User: Which surface does this minibinder cover on its target, ribosomal large subunit pseudouridine synthase C from Betaproteobacteria?

Target: MLVAGRWMEPLRHVRLPLLKYLLVSGERRVRVATEGKTAHTVFRLLARWQRFSLLEAELRTGRTHQIRVHLAHLGHPVAGDEKYGDFALNRVLAREGLKRMFLHAAQMRLPHPLAGTELQLKAALPPALVAFLQGIAARERQDHGEKI

Starting binder: NLTIEFDRDDEDFNVFRIREDGRRFIVRVSNDGSSIRFIFDNDGDVEYVEVDDFDSDYFFRLI

The predicted pose of the binder on its target:
Amino acid sequence: MLVAGRWMEPLRHVRLPLLKYLLVSGERRVRVATEGKTAHTVFRLLARWQRFSLLEAELRTGRTHQIRVHLAHLGHPVAGDEKYGDFALNRVLAREGLKRMFLHAAQMRLPHPLAGTELQLKAALPPALVAFLQGIAARERQDHGEKI
Amino acid sequence: NLTIEFDRDDEDFNVFRIREDGRRFIVRVSNDGSSIRFIFDNDGDVEYVEVDDFDSDYFFRLI
Repeated sequence: MLVAGRWMEPLRHVRLPLLKYLLVSGERRVRVATEGKTAHTVFRLLARWQRFSLLEAELRTGRTHQIRVHLAHLGHPVAGDEKYGDFALNRVLAREGLKRMFLHAAQMRLPHPLAGTELQLKAALPPALVAFLQGIAARERQDHGEKI
Repeated sequence: NLTIEFDRDDEDFNVFRIREDGRRFIVRVSNDGSSIRFIFDNDGDVEYVEVDDFDSDYFFRLI
């Protein structure tokens, strides 16, 4: 995922319990809370720019909005996230061509719910997200950007 | 024979069409990996299996 700010750790285990709740509107939300369900995300740094970092995540658990809430709680909201993100930044990113949340499930191994066989699923990063990422790298080179 | 075809339904999900021994089903995965739906068509009977809260039996790598 593309996140706001500079992520400094090559590898980070995040173990923050998550609690589901509903807004008055009936909309689903999630927050970090000690009374919540245990949740575990592993983040790996792929690239870093002046304003953004690209992370890879592995889900050790899968709770509702887990990655999005963990990252927002740590001060690194997912770019384009309309629930837990930086809404002012998202308006800027939309003008720069980001039309969706920059978060993509690239590889999965799932048990077949009936047959018990393992399904191995892969999805390439969507072309729109690749194009947006390339735009960041080009601007960073012009502005003396650094890459990890 | 197992065939897995990636397809995209909308910007919120990845959709996979799976063919196994002449059977077809769909796996729909949210972009954050937290919501999974299996969709089976058994001769016009559409059945759903939802997974939206899981532990270590699943593996996800997200970018």

Advisor: It covers a largely hydrophobic stretch of strands and the charged loops beside them. All structures here are computed, and each binding outcome is judged from a modelled interface rather than measured. Replacements are in the binder, and three-letter names denote target residues unless stated otherwise. Each variant is compared with the parent sequence, the best design so far.

User: What happens with serine 34 to glutamate, phenylalanine 54 to methionine and isoleucine 63 to serine?

Advisor: The originals touch Thr64, Thr61/Gly62 and Ala106, respectively. Predicted affinity decreases. Glutamate gains hydrogen bonds to the His65 and Gln66 backbone, but the original packing at all three sites disappears, which may outweigh them.

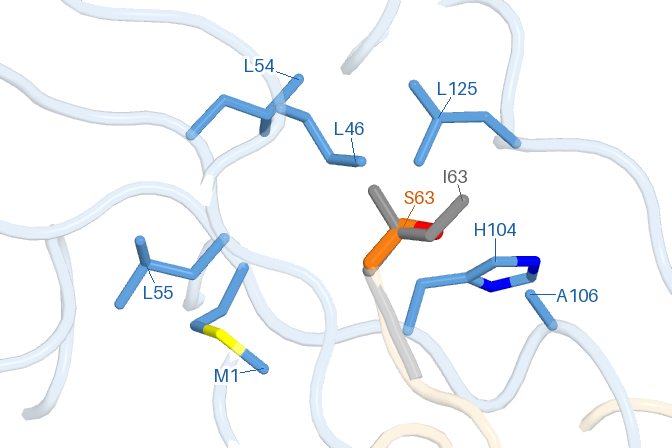
Isoleucine 63 to serine near Met1, His104 and Ala106, with the old side chain gray, the new orange and target residues blue. In every panel, a dashed line is a polar contact in that particular model; the discussion ignores those that don't recur across predictions.

User: And tyrosine 58 to phenylalanine with phenylalanine 59 to isoleucine?

Advisor: The tyrosine rests on Leu110 and Pro111, the phenylalanine on Glu58, Gln107 and Arg109. The pair is predicted to be damaging. Position 58 keeps its partners, while isoleucine retains only Arg109. Binder Phe60 loses its backbone bond to Leu59, suggesting disturbed strand pairing.

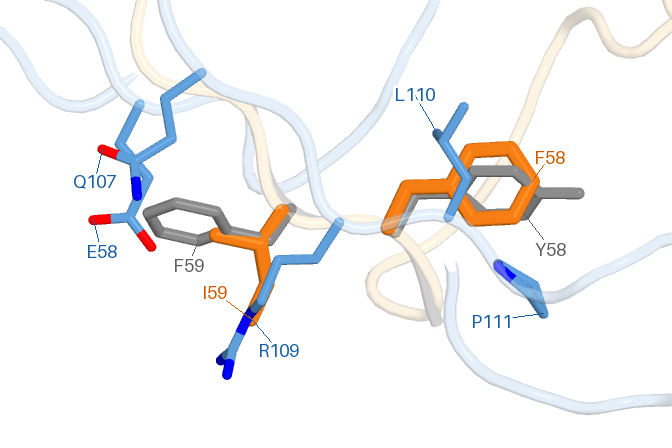
Phenylalanine 59 to isoleucine and tyrosine 58 to phenylalanine, near Arg109, Leu110 and Pro111.

User: What about phenylalanine 40 to isoleucine and phenylalanine 54 to asparagine?

Advisor: The first ring meets His112, Pro113 and Leu114, the second Thr61 and Gly62. This variant is predicted to be tolerated, but is not carried forward. Isoleucine loses His112, and asparagine keeps only a backbone bond to Gly62. New packing by binder Glu20 and Phe25 may compensate.

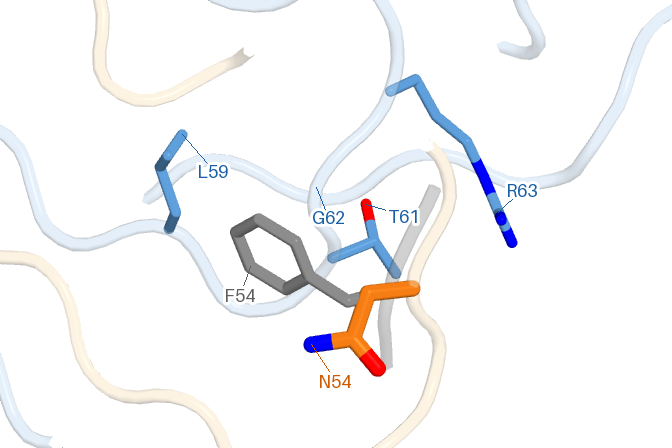
Phenylalanine 54 to asparagine beside Thr61 and Gly62.

User: How do asparagine 31 to tyrosine, aspartate 53 to tyrosine and phenylalanine 54 to serine fare?

Advisor: The asparagine backbone bonds to Ala105, aspartate forms salt bridges with Lys37 and Arg63, and phenylalanine covers Thr61 and Gly62. Predicted affinity decreases sharply. The tyrosines find partners including Arg100 and Leu59, probably too little to repay the lost salt bridges and Ala105 bond.

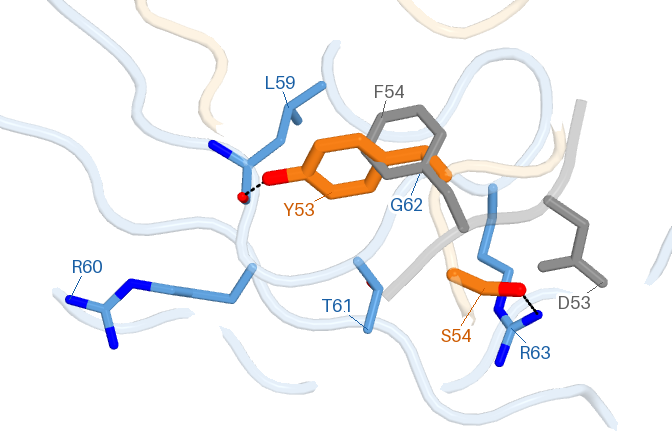
Aspartate 53 to tyrosine and phenylalanine 54 to serine near Thr61 and Arg63, with the old binder laid onto the new pose.

User: And phenylalanine 16 to proline with phenylalanine 54 to arginine?

Advisor: Position 16 lies against Met108 and Leu121 through Ala123, and 54 against Thr61 and Gly62. The pair is predicted to be severely damaging. No reliable binding arrangement emerges. Proline lacks a backbone NH and may disrupt its strand, though arginine could contribute.

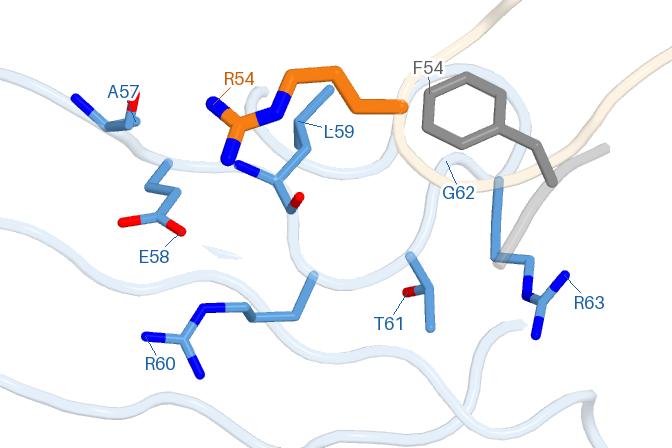
Phenylalanine 54 to arginine near Arg60 and Arg63, superimposed on the parent's pose.

User: What of asparagine 14 to aspartate, aspartate 32 to glutamate and leucine 62 to serine?

Advisor: Asparagine bonds to Ala105, aspartate pairs with Arg68, and leucine nestles among Leu59, Ile67 and Leu103. Predicted affinity decreases steeply. The binder cannot be placed with confidence, so contacts cannot identify the cause.

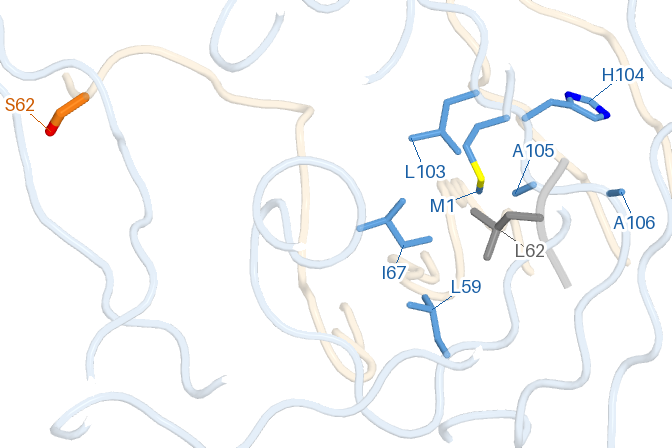
Leucine 62 to serine near Leu59, Ile67 and Leu103, superimposed on the parent's pose.

User: And phenylalanine 59 to tyrosine with arginine 61 to methionine?

Advisor: The ring touches Glu58, Gln107 and Arg109, while arginine forms a salt bridge with Glu56. Predicted affinity is about unchanged, and the parent sequence stays. Both replacements preserve their backbone bonds, which seem more important than that salt bridge.

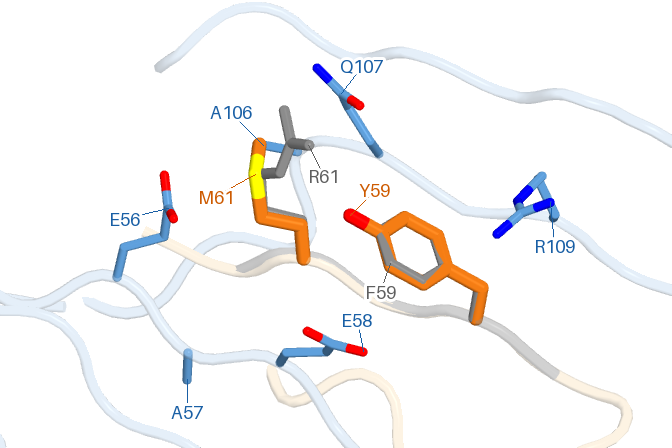
Arginine 61 to methionine and phenylalanine 59 to tyrosine, near Glu56, Gln107 and Arg109.

User: What follows from phenylalanine 16 to valine and phenylalanine 60 to tryptophan?

Advisor: The first ring spans Met108 and Leu121 through Ala123, the second Leu59, Met108 and Leu110. The variant is predicted to be very damaging. Valine makes no lasting contact and tryptophan loses Leu110, so one may be too short and the other too bulky.

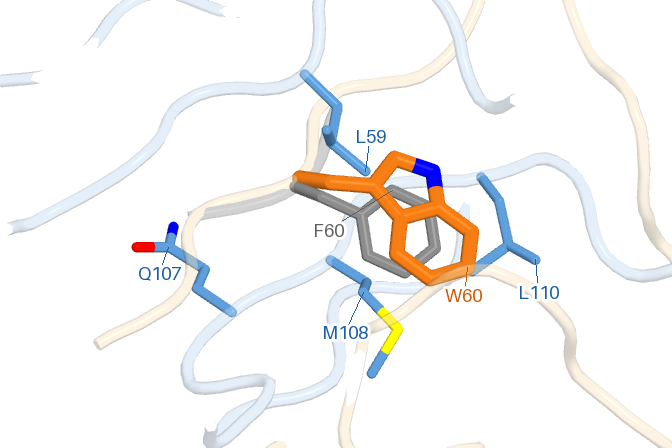
Phenylalanine 60 to tryptophan among Leu59, Met108 and Leu110.

User: And phenylalanine 16 to leucine, serine 34 to tyrosine and phenylalanine 38 to proline?

Advisor: Their original partners include Leu121, Thr64 and Leu110, respectively. Predicted affinity decreases greatly, with no dependable model of the complex. Proline within a strand is a plausible cause, but is not isolated.

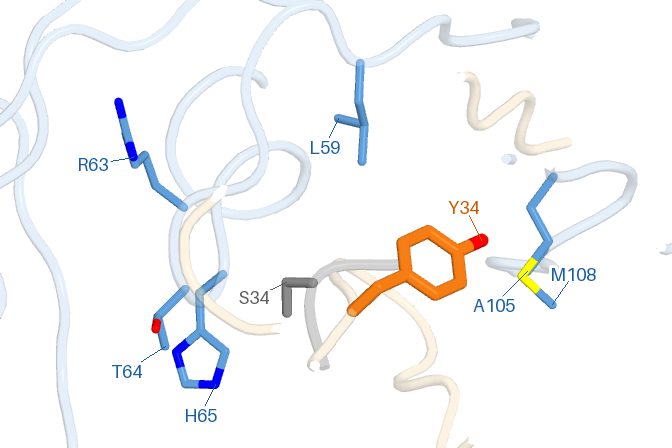
Serine 34 to tyrosine near Thr64 and His65.

User: What about asparagine 31 to glutamine and phenylalanine 59 to histidine?

Advisor: Asparagine has a backbone bond to Ala105, and the ring meets Glu58, Gln107 and Arg109. Predicted affinity increases, and both replacements enter the parent sequence. Glutamine adds hydrogen bonds to His104 and the Ala105 backbone, so its extra reach plausibly helps. Histidine retains only Arg109, suggesting the ring's other contacts are dispensable.

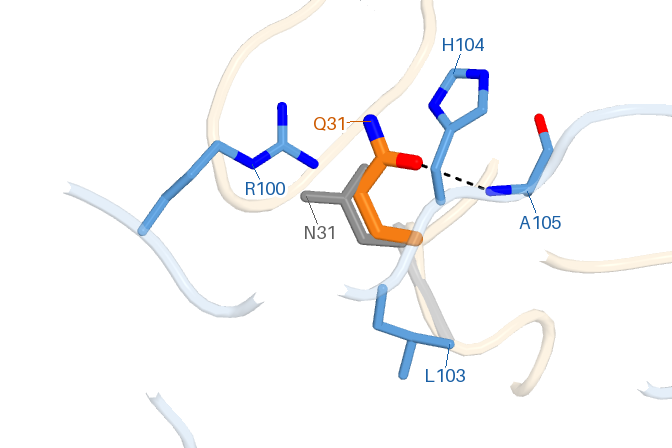
Asparagine 31 to glutamine beside His104 and Ala105.

User: And tyrosine 58 to phenylalanine with leucine 62 to glycine?

Advisor: Tyrosine touches Leu110 and Pro111, and leucine's neighbours include Leu59, Ile67 and Leu103. The pair is predicted to be advantageous and is carried forward. Phenylalanine adds Met108 packing and a backbone bond to Arg109, while glycine keeps only its Ala57 backbone bond. Since the same phenylalanine appears in a damaging pair, context seems to matter; perhaps glycine lets the strand settle differently.

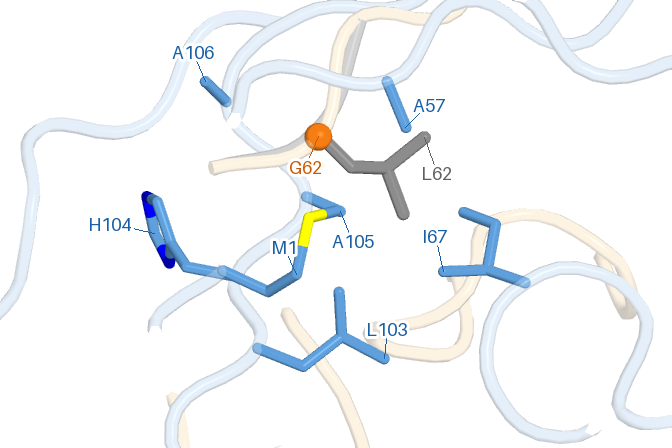
Leucine 62 to glycine near Ala57, Ile67 and Leu103.

User: How about glutamine 31 to tyrosine, phenylalanine 38 to isoleucine and phenylalanine 58 to tyrosine?

Advisor: Glutamine engages His104 and Ala105, and both rings touch Leu110. Predicted affinity decreases markedly. Isoleucine keeps the same partners, but position 31 trades His104 and one Ala105 bond for Arg100, and 58 loses its Arg109 bond. Those losses may be responsible.

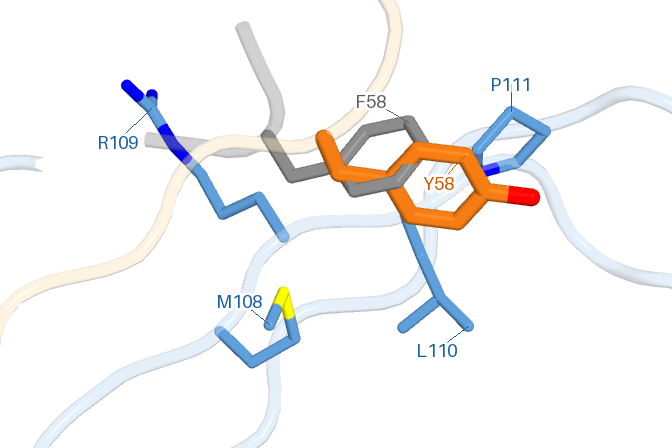
Phenylalanine 58 to tyrosine near Met108, Arg109 and Leu110.

User: And aspartate 9 to glutamine, glutamate 20 to leucine and phenylalanine 54 to tryptophan?

Advisor: Aspartate pairs with Arg100, glutamate hydrogen-bonds to His112 and Thr117, and phenylalanine covers Thr61 and Gly62. Predicted affinity increases, and all three join the parent sequence. Glutamine meets Pro126, leucine lies against His112 and Thr117, and tryptophan also reaches Leu59. Broader packing apparently outweighs the lost polar interactions.

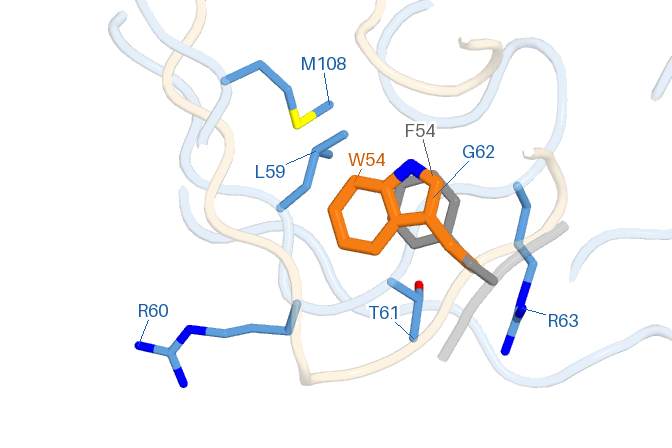
Phenylalanine 54 to tryptophan beside Leu59, Thr61 and Gly62.

User: What do valine 29 to leucine and tryptophan 54 to tyrosine do?

Advisor: Valine touches Met108, and tryptophan Leu59, Thr61 and Gly62. The pair is predicted to be tolerated, leaving the parent sequence unchanged. Leucine adds Ala105 and tyrosine exchanges Leu59 for Met108, probably giving comparable packing.

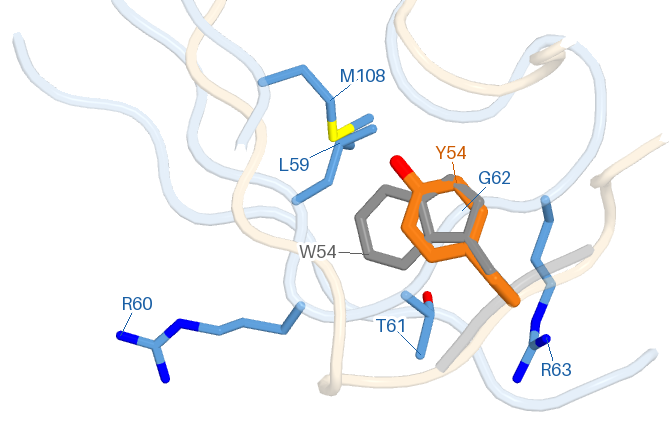
Tryptophan 54 to tyrosine near Leu59, Thr61 and Met108.

User: And isoleucine 4 to tryptophan with isoleucine 63 to asparagine?

Advisor: The first lies along Leu119 through Leu121, the second against Ala106. Predicted affinity decreases. Tryptophan gains Lys122 and a bond to Gln120 but leaves Leu119, while asparagine loses Ala106. Reduced hydrophobic contact is a likely reason.

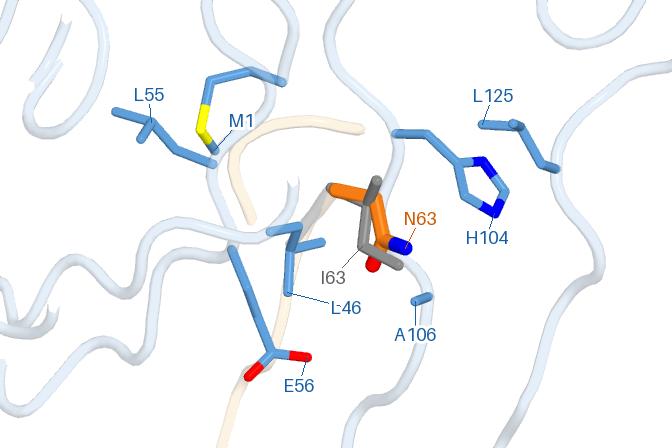
Isoleucine 63 to asparagine near Met1, His104 and Ala106.

User: What about phenylalanine 16 to alanine and isoleucine 63 to tryptophan?

Advisor: Phenylalanine now touches Leu121 and Lys122, and isoleucine Ala106. The variant is predicted to be damaging. Alanine only grazes Leu121, and tryptophan swaps Ala106 for Leu46, Glu56 and Leu125, seemingly too little compensation.

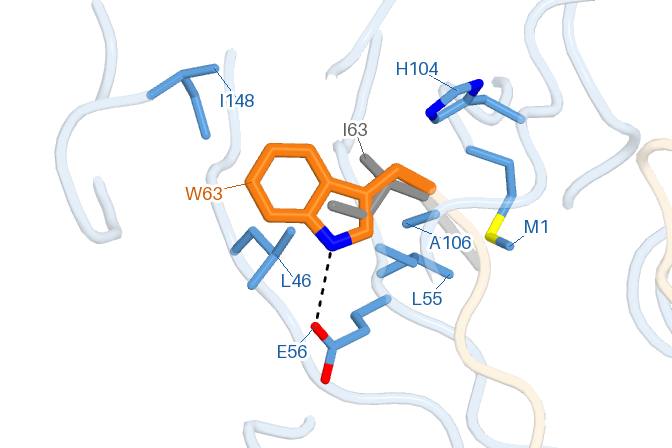
Isoleucine 63 to tryptophan near Leu46, Glu56 and Leu125.

User: Which design is best overall?

Advisor: It carries binder Gln9, Leu20, Gln31, Trp54, Phe58, His59 and Gly62, and its predicted affinity is far above that of the start.

Final binder: NLTIEFDRQDEDFNVFRIRLDGRRFIVRVSQDGSSIRFIFDNDGDVEYVEVDDWDSDFHFRGI

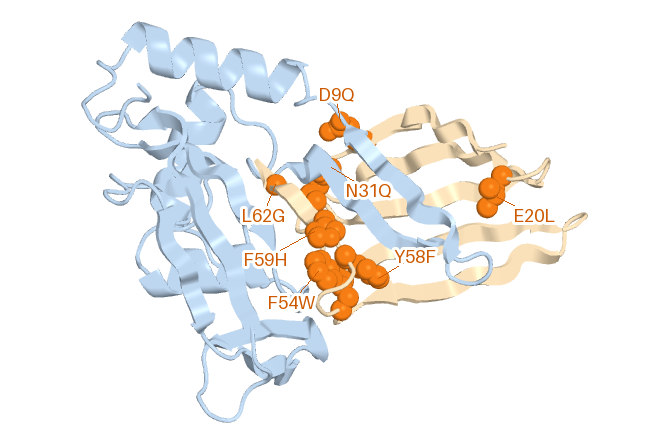
The final complex, with the target pale blue, the binder pale orange and side chains that differ from the start as orange spheres.

User: What does this target want from a binder?

Advisor: The predictions favor backbone pairing through binder positions 59 to 63, supported by hydrophobic cover over Met108, Leu110, Leu119 and Leu121. On the binder, they favor phenylalanine at 16, 58 and 60, a large aromatic at 54, leucine at 20 and isoleucine at 63. Glutamine at 31 supplies hydrogen bonding, aspartates at 53 and 55 pair with the target's basic loops, and glycine suffices at 62.

They disfavor prolines in strands, smaller residues at 16, tyrosine at 31 and small polar residues at 63. Because every variant combines replacements, each of these preferences remains an inference.